The target is an HD domain-containing protein from the fish group Clupeocephala, and the sequence may be just one domain of it. The site is formed by helices, nearby loops and the start of the chain, and mixes aromatic and charged side chains. The binder is a nanobody, numbered sequentially rather than by an antibody scheme. Nothing here is measured in a lab: every structure and every verdict comes from computation.

Target sequence: MKRLQVEHAPHCSHEAKLVKLADKLYNLRDLNRCTPVGWTAERVQDYFIWASEVVKGLRGTNPALEEKLDQLFQQRNVHI

Starting nanobody: EVQLQASGGGLVQAGGSLRLSCAASGSTDNIYQMAWYRQSPGKERELVAKSFVSSTSYADSVKGRFTISNDAAKNTVDLQMNSLKPEDTAVYYCNARSFGNIYSSGPGDDVWGQGTQVTVSS

The two are predicted to dock like this:
């Protein structure tokens, strides 16, 4: 398996898409609570941008999770 | 862990073209940026082109002549170099950045390939 998460997201099963949405929501909330040791603010912002691109491939899977993710992206000024 | 293998360098006359290729292997799922840098003798390594997620950017000195692209089938990032000038002579390095686990204080997320020499004769 050689594809990046952004390229892979739209081609996985519905159940896998749900897991990926939940994983991103959990990680983004944690990044807002505490910056990981050794991470810069730039790296945190890059993570949010990257996650938003992964989530674009997951749209239509679960509106409730997607709305929560969009709130996090908007708080960081990341285009959805 | 990620490993990068750069190839495609060589000797070319001014005005010619070369295509560099960087193959990534190992734990590549979390790579978010691939880039090409170059280093001329006596100078610091400089960014040439980067592919960040779905966007690209270039050094001013190479815009319109160089193109960075991904090849998902080969798991590579390539640098197509056209209209080469003697000033492009350098060792070219590919670089990857990955996120790793957000719960660990990991080492730096930069991984470097070995350089490939590009020489442009006038």
């Amino acid at each position: 398996m050689k594809r990046l998460q952004v390229e892979h997201a739209p081609h996985c099963s519905h159940e896998a898409k749900l897991v990926k949405l939940a994983d991103k929501l959990y990680n983004l909330r944690d990044l807002n609570r505490c910056t990981p040791v050794g991470w810069t603010a730039e790296r945190v912002q890059d993570y949010f941008i990257w996650a938003s691109e992964v989530v674009k491939g997951l749209r239509g899977t679960n509106p409730a999770l997607e709305e929560k993710l969009d709130q996090l992206f908007q708080q960081r000024n990341v285009h959805i | 862990e990620v490993q990068l293998q750069a190839s495609g360098g060589g000797l070319v006359q001014a005005g010619g073209s070369l295509r560099l290729s960087c193959a990534a292997s190992g734990s590549t799922d979390n790579i978010y940026q691939m880039a090409w840098y170059r280093q001329s003798p006596g100078k610091e390594r400089e960014l040439v082109a980067k592919s960040f997620v779905s966007s690209t950017s270039y050094a001013d000195s190479v815009k319109g002549r160089f193109t960075i692209s991904n090849d998902a089938a080969k798991n590579t990032v390539d640098l197509q170099m056209n209209s080469l000038k003697p000033e492009d002579t350098a060792v070219y390095y590919c670089n990857a950045r990955s996120f790793g686990n957000i719960y660990s204080s990991g080492p730096g997320d930069d991984v470097w390939g070995q350089g490939t020499q590009v020489t442009v004769s006038s």

At the outset, the binder's CDR3 loop rests Phe99 and Ile102 among the target's aromatic residues, while CDR1 and CDR2 lie against the helical stretch around target Trp50. Each round alters the running best, initially this starting design.

What does F99Y/D109Q do in CDR3? It is predicted to be deleterious, and the binder cannot be placed with confidence. Binder Phe99 normally nestles among target Trp39, Arg43, Asp46, Tyr47 and Trp50, and binder Asp109 forms a salt bridge with Arg43. Tyrosine brings a hydroxyl into that cluster and glutamine removes the charge, so either could be responsible.

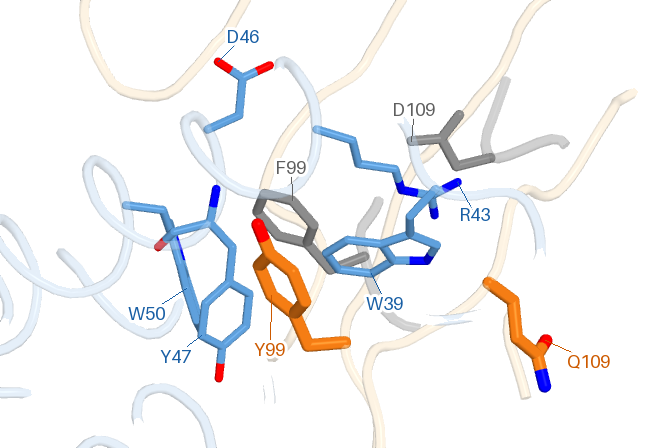
F99Y/D109Q near target Trp39, Arg43, Tyr47 and Trp50, with old side chains gray, new ones orange and target residues blue. These views use one predicted model apiece and draw its polar contacts as dashes; the text counts only contacts that most of the models share.

How about S98G/Y103I/D109W? The prediction is neutral, so the running best stays. Binder Ile103 gives up the tyrosine's contacts with target Tyr26 and Asp30, Trp109 loses the salt bridge, and position 98 still only grazes Arg43. Among other adjustments, binder Tyr32 leaves target Trp50, meets Arg43 and hydrogen-bonds to Asp46, which may offset the losses.

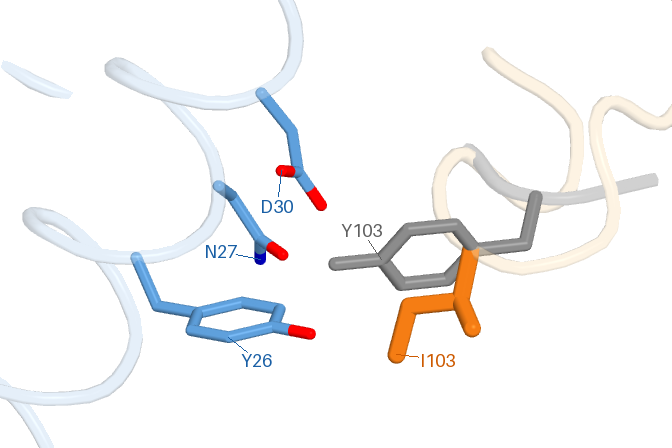
Y103I beside target Tyr26, Asn27 and Asp30.

Turning to CDR1 and CDR2, what follows from N30M/I31V/F52D? It comes out behind in the prediction, with no reliable pose. Methionine cannot reproduce binder Asn30's hydrogen bond to target Gln5, while Ile31 has no steady contact to lose. Binder Phe52 lies against target Asp46 and Ile49, where an aspartate might be repelled by the neighboring acid.

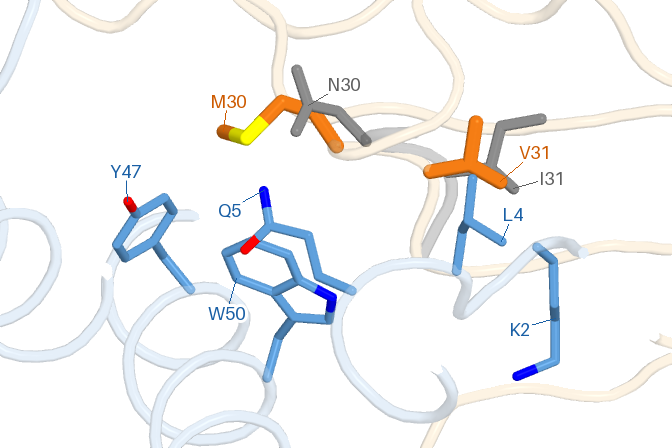
N30M/I31V with target Leu4, Gln5 and Trp50.

Where does F99Y/I102V/D109Y land? Behind the running best, and the model finds no convincing placement. Binder Ile102 fits against target Asn27, Leu31, Trp39 and Tyr47, and valine, a carbon shorter, may underfill that space. Tyr99 and the loss of Asp109's charge also recur here, so the blame cannot be assigned.

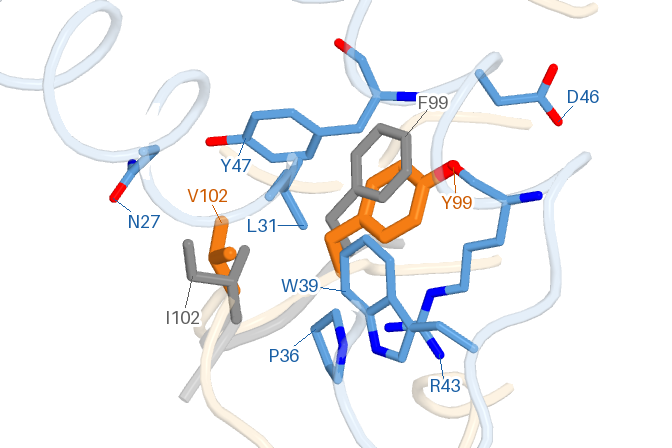
F99Y/I102V among target Leu31, Trp39, Arg43 and Tyr47.

And F52Y/S98R/I102V? This set is predicted to be deleterious and leaves the pose uncertain. Binder Arg98 would put a positive charge near target Arg43, and Tyr52 adds a hydroxyl near Asp46 and Ile49. Val102 has now appeared in two losing sets, which raises suspicion without isolating it.

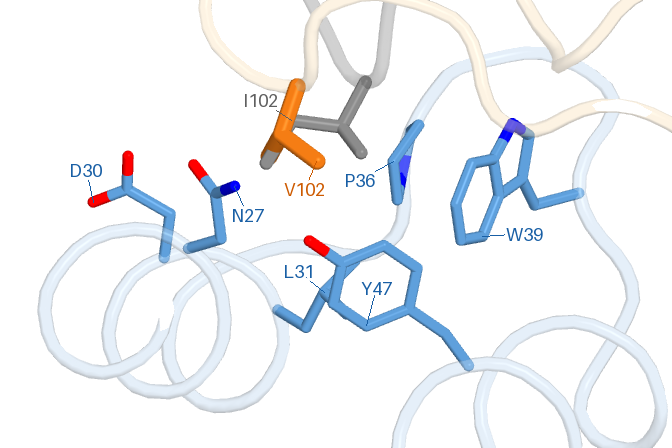
I102V facing target Asn27, Leu31, Trp39 and Tyr47.

What happens with S105G/D109P? The pair is predicted to be neutral and is not kept. Binder Gly105 only brushes target Val37, where serine sits snugly, and Pro109 lets go of Arg43. Some packing is lost elsewhere, but binder Gly106 gains a backbone hydrogen bond with Val37, and Tyr103 bonds to target Asn27. With both tryptophan and proline tolerated at 109, that salt bridge looks dispensable.

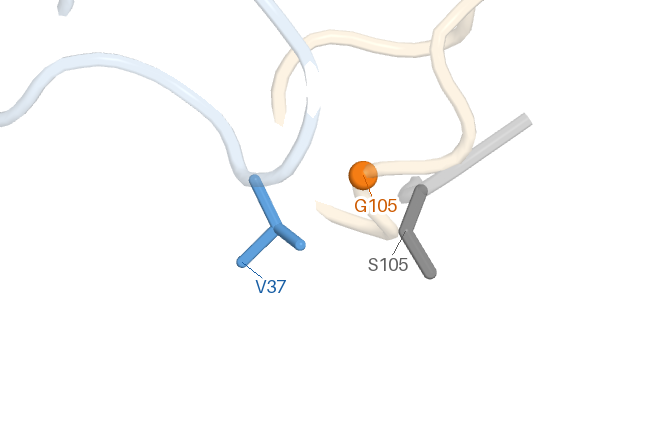
S105G next to target Val37.

How does I31W/V53N fare? The prediction puts it behind, without a trustworthy pose. Binder Val53 leans on target Trp50 and Glu53, and polar asparagine may be a poorer partner for the tryptophan ring. Binder position 31 has no steady contact, though a much larger side chain there could crowd the interface.

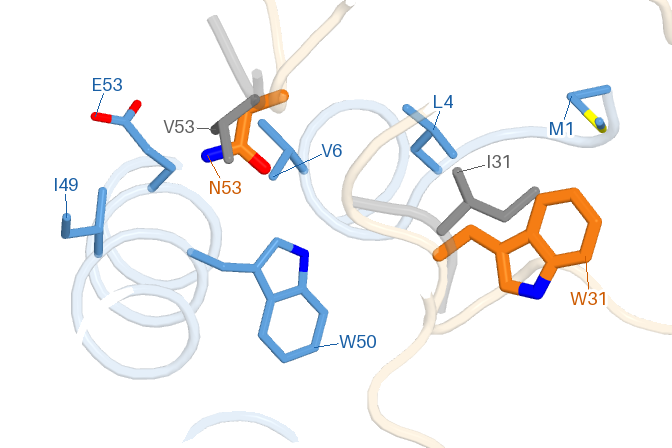
I31W/V53N with target Leu4, Ile49, Trp50 and Glu53.

What is the effect of F99W/Y103H? It is predicted to be beneficial, and this becomes the running best. Binder Trp99 keeps the phenylalanine's neighbors, and its larger ring plausibly fills the space among them better. Binder His103 retains the contacts with target Tyr26 and Asp30 and adds a hydrogen bond to Asn27, as suits a ring with two nitrogens. The gain belongs to the pair, and comes even though Asp109's salt bridge and Tyr32's packing on target Asp46 disappear.

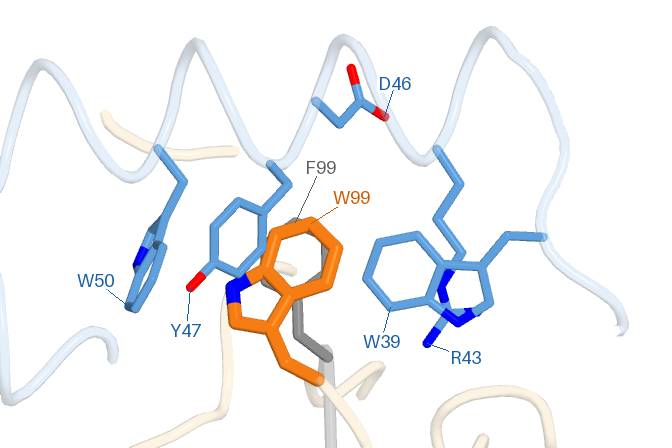
F99W among target Trp39, Arg43, Asp46, Tyr47 and Trp50.

Now consider S54R/W99F/H103Y: how does it compare? It comes out behind in the prediction. Binder Arg54 gains a salt bridge with target Glu53, but the other replacements undo the previous round. Phe99 meets the same residues with a smaller ring, and Tyr103 holds target Asp30 while losing Tyr26 and Asn27. The new charge pair apparently cannot make up for that.

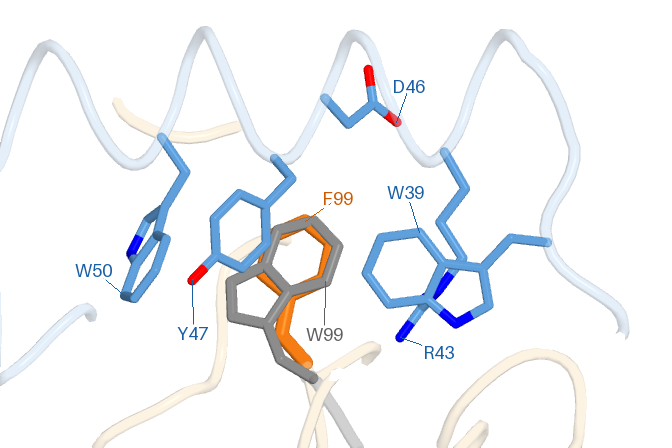
W99F surrounded by target Trp39, Arg43, Asp46, Tyr47 and Trp50.

What about V53P/G108D? The pair is predicted to be strongly deleterious, and no dependable pose emerges. Proline restricts the binder's backbone where Val53 meets target Trp50 and Glu53, and aspartate replaces a flexible glycine that skims Arg43. An acid should suit an arginine, so the contacts do not readily explain so large a drop.

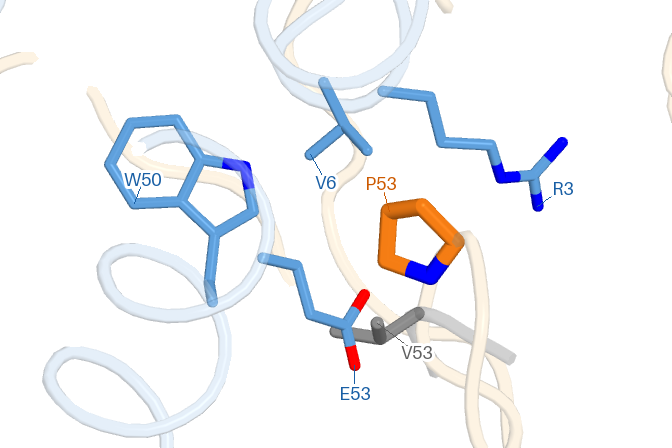
V53P near target Trp50 and Glu53.

How is N30V/G100W/H103N judged? Deleterious, says the prediction, which cannot settle on a placement. Binder Val30 cannot make the side-chain hydrogen bond to target Gln5, and Asn103 lacks a ring to lay against Tyr26. Binder Gly100 only grazes Arg43, but tryptophan there inserts great bulk right beside Trp99 and may distort the loop.

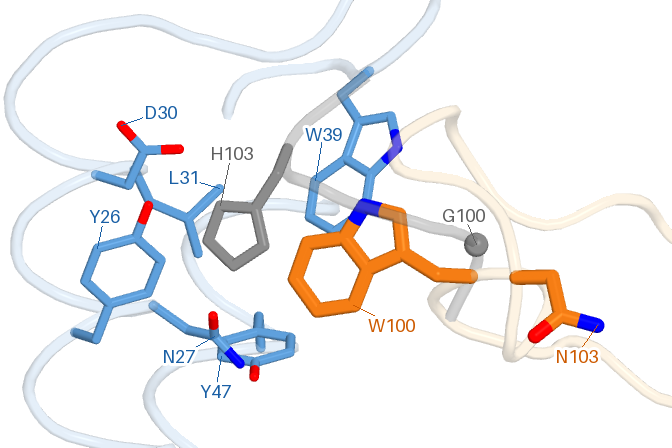
G100W/H103N, with the variant laid onto the earlier design's pose, near target Tyr26, Asp30, Trp39 and Tyr47.

What comes of S27Y/F52N/G108D? It comes out ahead in the prediction and becomes the running best, in a shifted pose. Binder Asp108 forms a salt bridge with target Arg43, so this acid is not harmful in itself. Asn52 abandons target Asp46 and Ile49 and only brushes Met1, while Tyr27 has no steady partner. Binder Asn30 loses Gln5, but Asp29 pairs with target Lys20 and the Ile31 backbone hydrogen-bonds to Trp50. Removing the phenylalanine ring may permit this reseating, though no replacement can be credited alone.

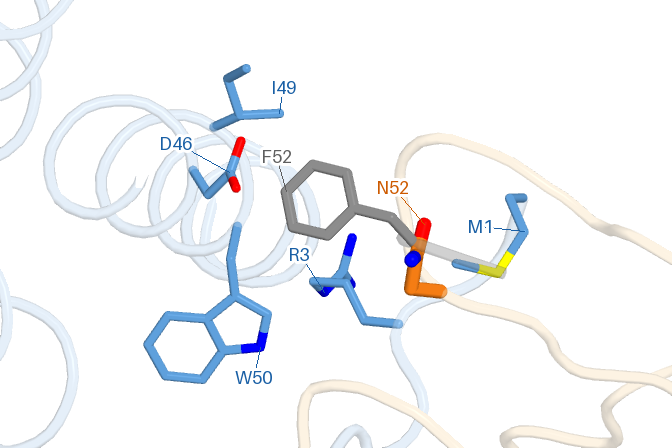
F52N with target Met1, Asp46, Ile49 and Trp50.

Where does M34D/V53P/S55T leave us? It is predicted to be beneficial, giving a new running best. Binder Pro53 keeps target Ile49 and Trp50 and trades Glu53 for Asp46, which binder Ser54 now hydrogen-bonds through both backbone and side chain. Binder Asp34 rests on target Met1, and Thr55 lightly touches Glu42. Proline may hold CDR2 in a shape that suits the shifted pose. Pro53 and Asp108, which lost heavily together before, now coexist, so their surroundings evidently matter.

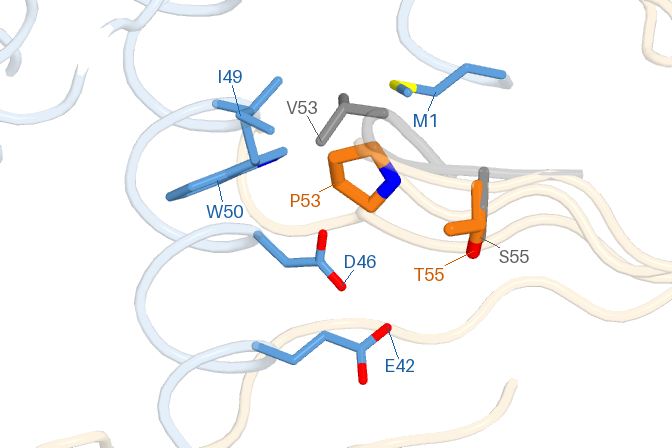
V53P/S55T, with the old binder laid onto the new pose, near target Glu42, Asp46, Ile49 and Trp50.

What does the model make of Y27Q/P53R/W99D? It falls far behind, with no credible pose. In the running best, binder Tyr27 now lies against target Glu7 and hydrogen-bonds to Lys20. That ring is removed, and compact Pro53 becomes a long, charged arginine. Asp99 is perhaps the likeliest culprit, since it puts a small acid into an aromatic cluster beside target Asp46.

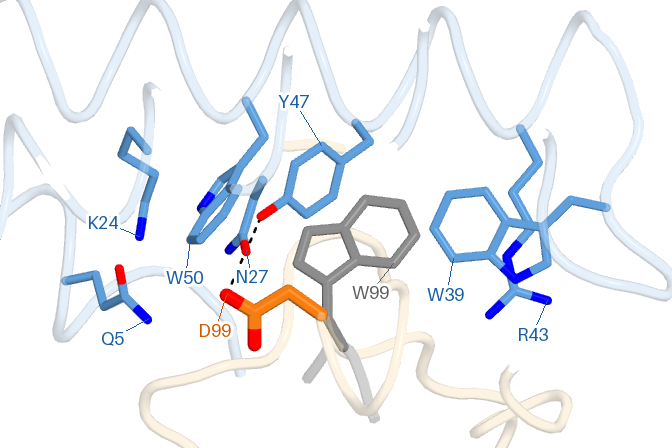
W99D amid target Trp39, Arg43, Tyr47 and Trp50.

How does S51K/I102M turn out? The prediction is deleterious, and the pose moves. Binder Met102 keeps the isoleucine's neighbors, while Lys51 finds no steady partner where serine brushes target Met1. CDR1 gains hydrogen bonds to target Arg3, Gln5 and His8, but binder Ile31 loses its bond to Trp50 and Pro53 slips off Asp46 and Ile49. The hold on this helix seems to matter more than new bonds near the start of the target chain.

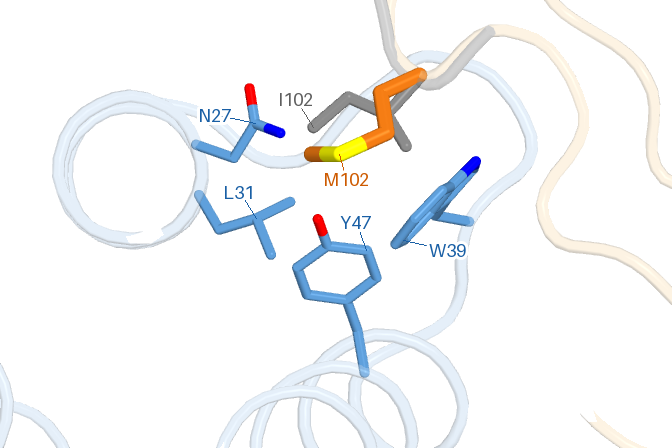
I102M against target Asn27, Leu31, Trp39 and Tyr47.

What if CDR1 takes N30F/I31W/D34Y? It is predicted to be strongly deleterious, and the placement becomes unreliable. Binder Asn30 skims target Trp50, the Ile31 backbone bonds to it, and Asp34 sits against Met1. So many large rings together may overcrowd this surface, and Trp31 has now featured in two losing sets.

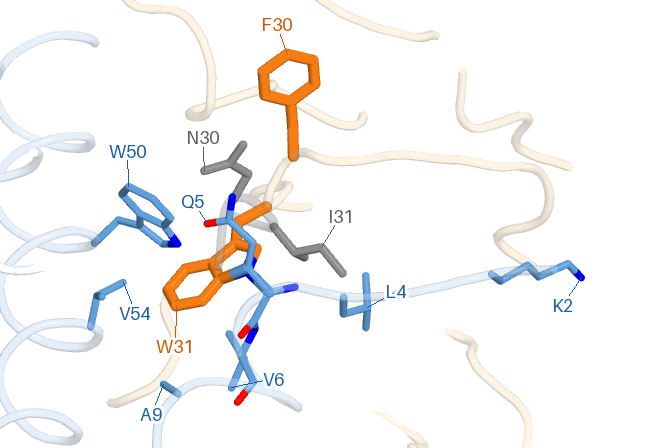
N30F/I31W with target Leu4, Gln5, Trp50 and Val54.

And what of D34W/D108W? It comes out far behind in the prediction, with no pose to trust. Binder Trp108 cannot form the salt bridge with target Arg43, and Trp34 needs much more room beside Met1 than aspartate does. Lost charge, added bulk or both may be at fault.

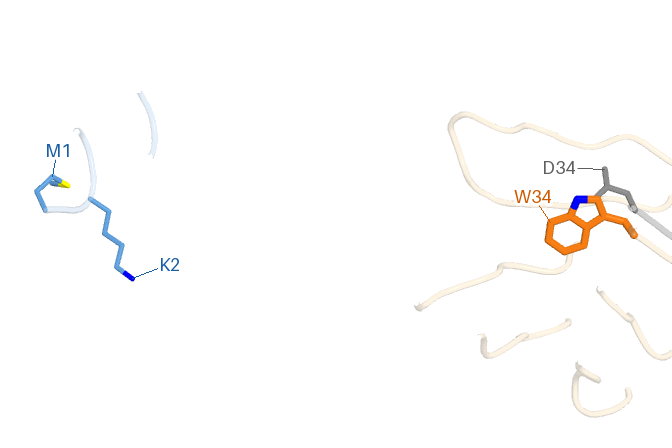
D34W beside target Met1 and Lys2.

The best design overall carries S27Y/M34D/F52N/V53P/S55T/F99W/Y103H/G108D. It comes out far ahead of the start in the prediction, although its modelled interface is only moderately confident.

Final nanobody: EVQLQASGGGLVQAGGSLRLSCAASGYTDNIYQDAWYRQSPGKERELVAKSNPSTTSYADSVKGRFTISNDAAKNTVDLQMNSLKPEDTAVYYCNARSWGNIHSSGPDDDVWGQGTQVTVSS

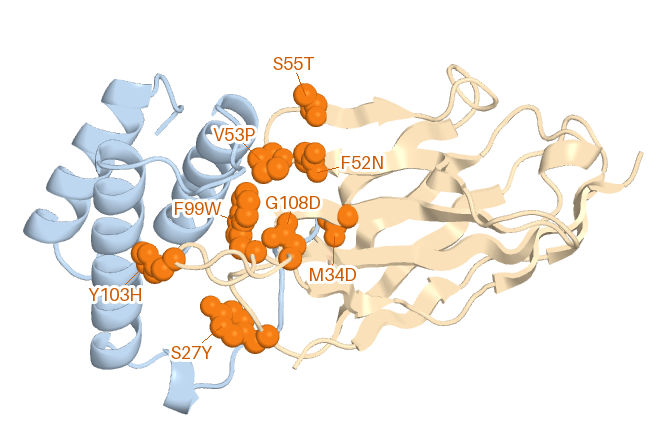
The whole final complex, with the target pale blue, the binder pale orange and side chains that differ from the start as orange spheres.

So what does this target want from a binder? The predictions favor a CDR3 with a large aromatic at 99, best tryptophan among those tried, set among target Trp39, Arg43, Asp46, Tyr47 and Trp50. Beside it, they favor isoleucine at 102 against target Leu31 and Trp39, histidine at 103 to bond with target Asn27 and Asp30, and an acid at 108 for Arg43.

In the shifted pose, they favor asparagine at binder position 52, proline at 53 against target Ile49 and Trp50, and serine at 54 to bond with Asp46. CDR1 contributes Tyr27 near target Glu7 and Lys20, the Ile31 backbone and Tyr32 at Trp50, and Asp34 at Met1.

The predictions disfavor sets that put tyrosine or aspartate at binder position 99, valine at 102, tryptophan at 100 or 108, or large rings at 30, 31 and 34. Because replacements always come in groups, these are tendencies of combinations, and one that loses in one setting may serve well in another.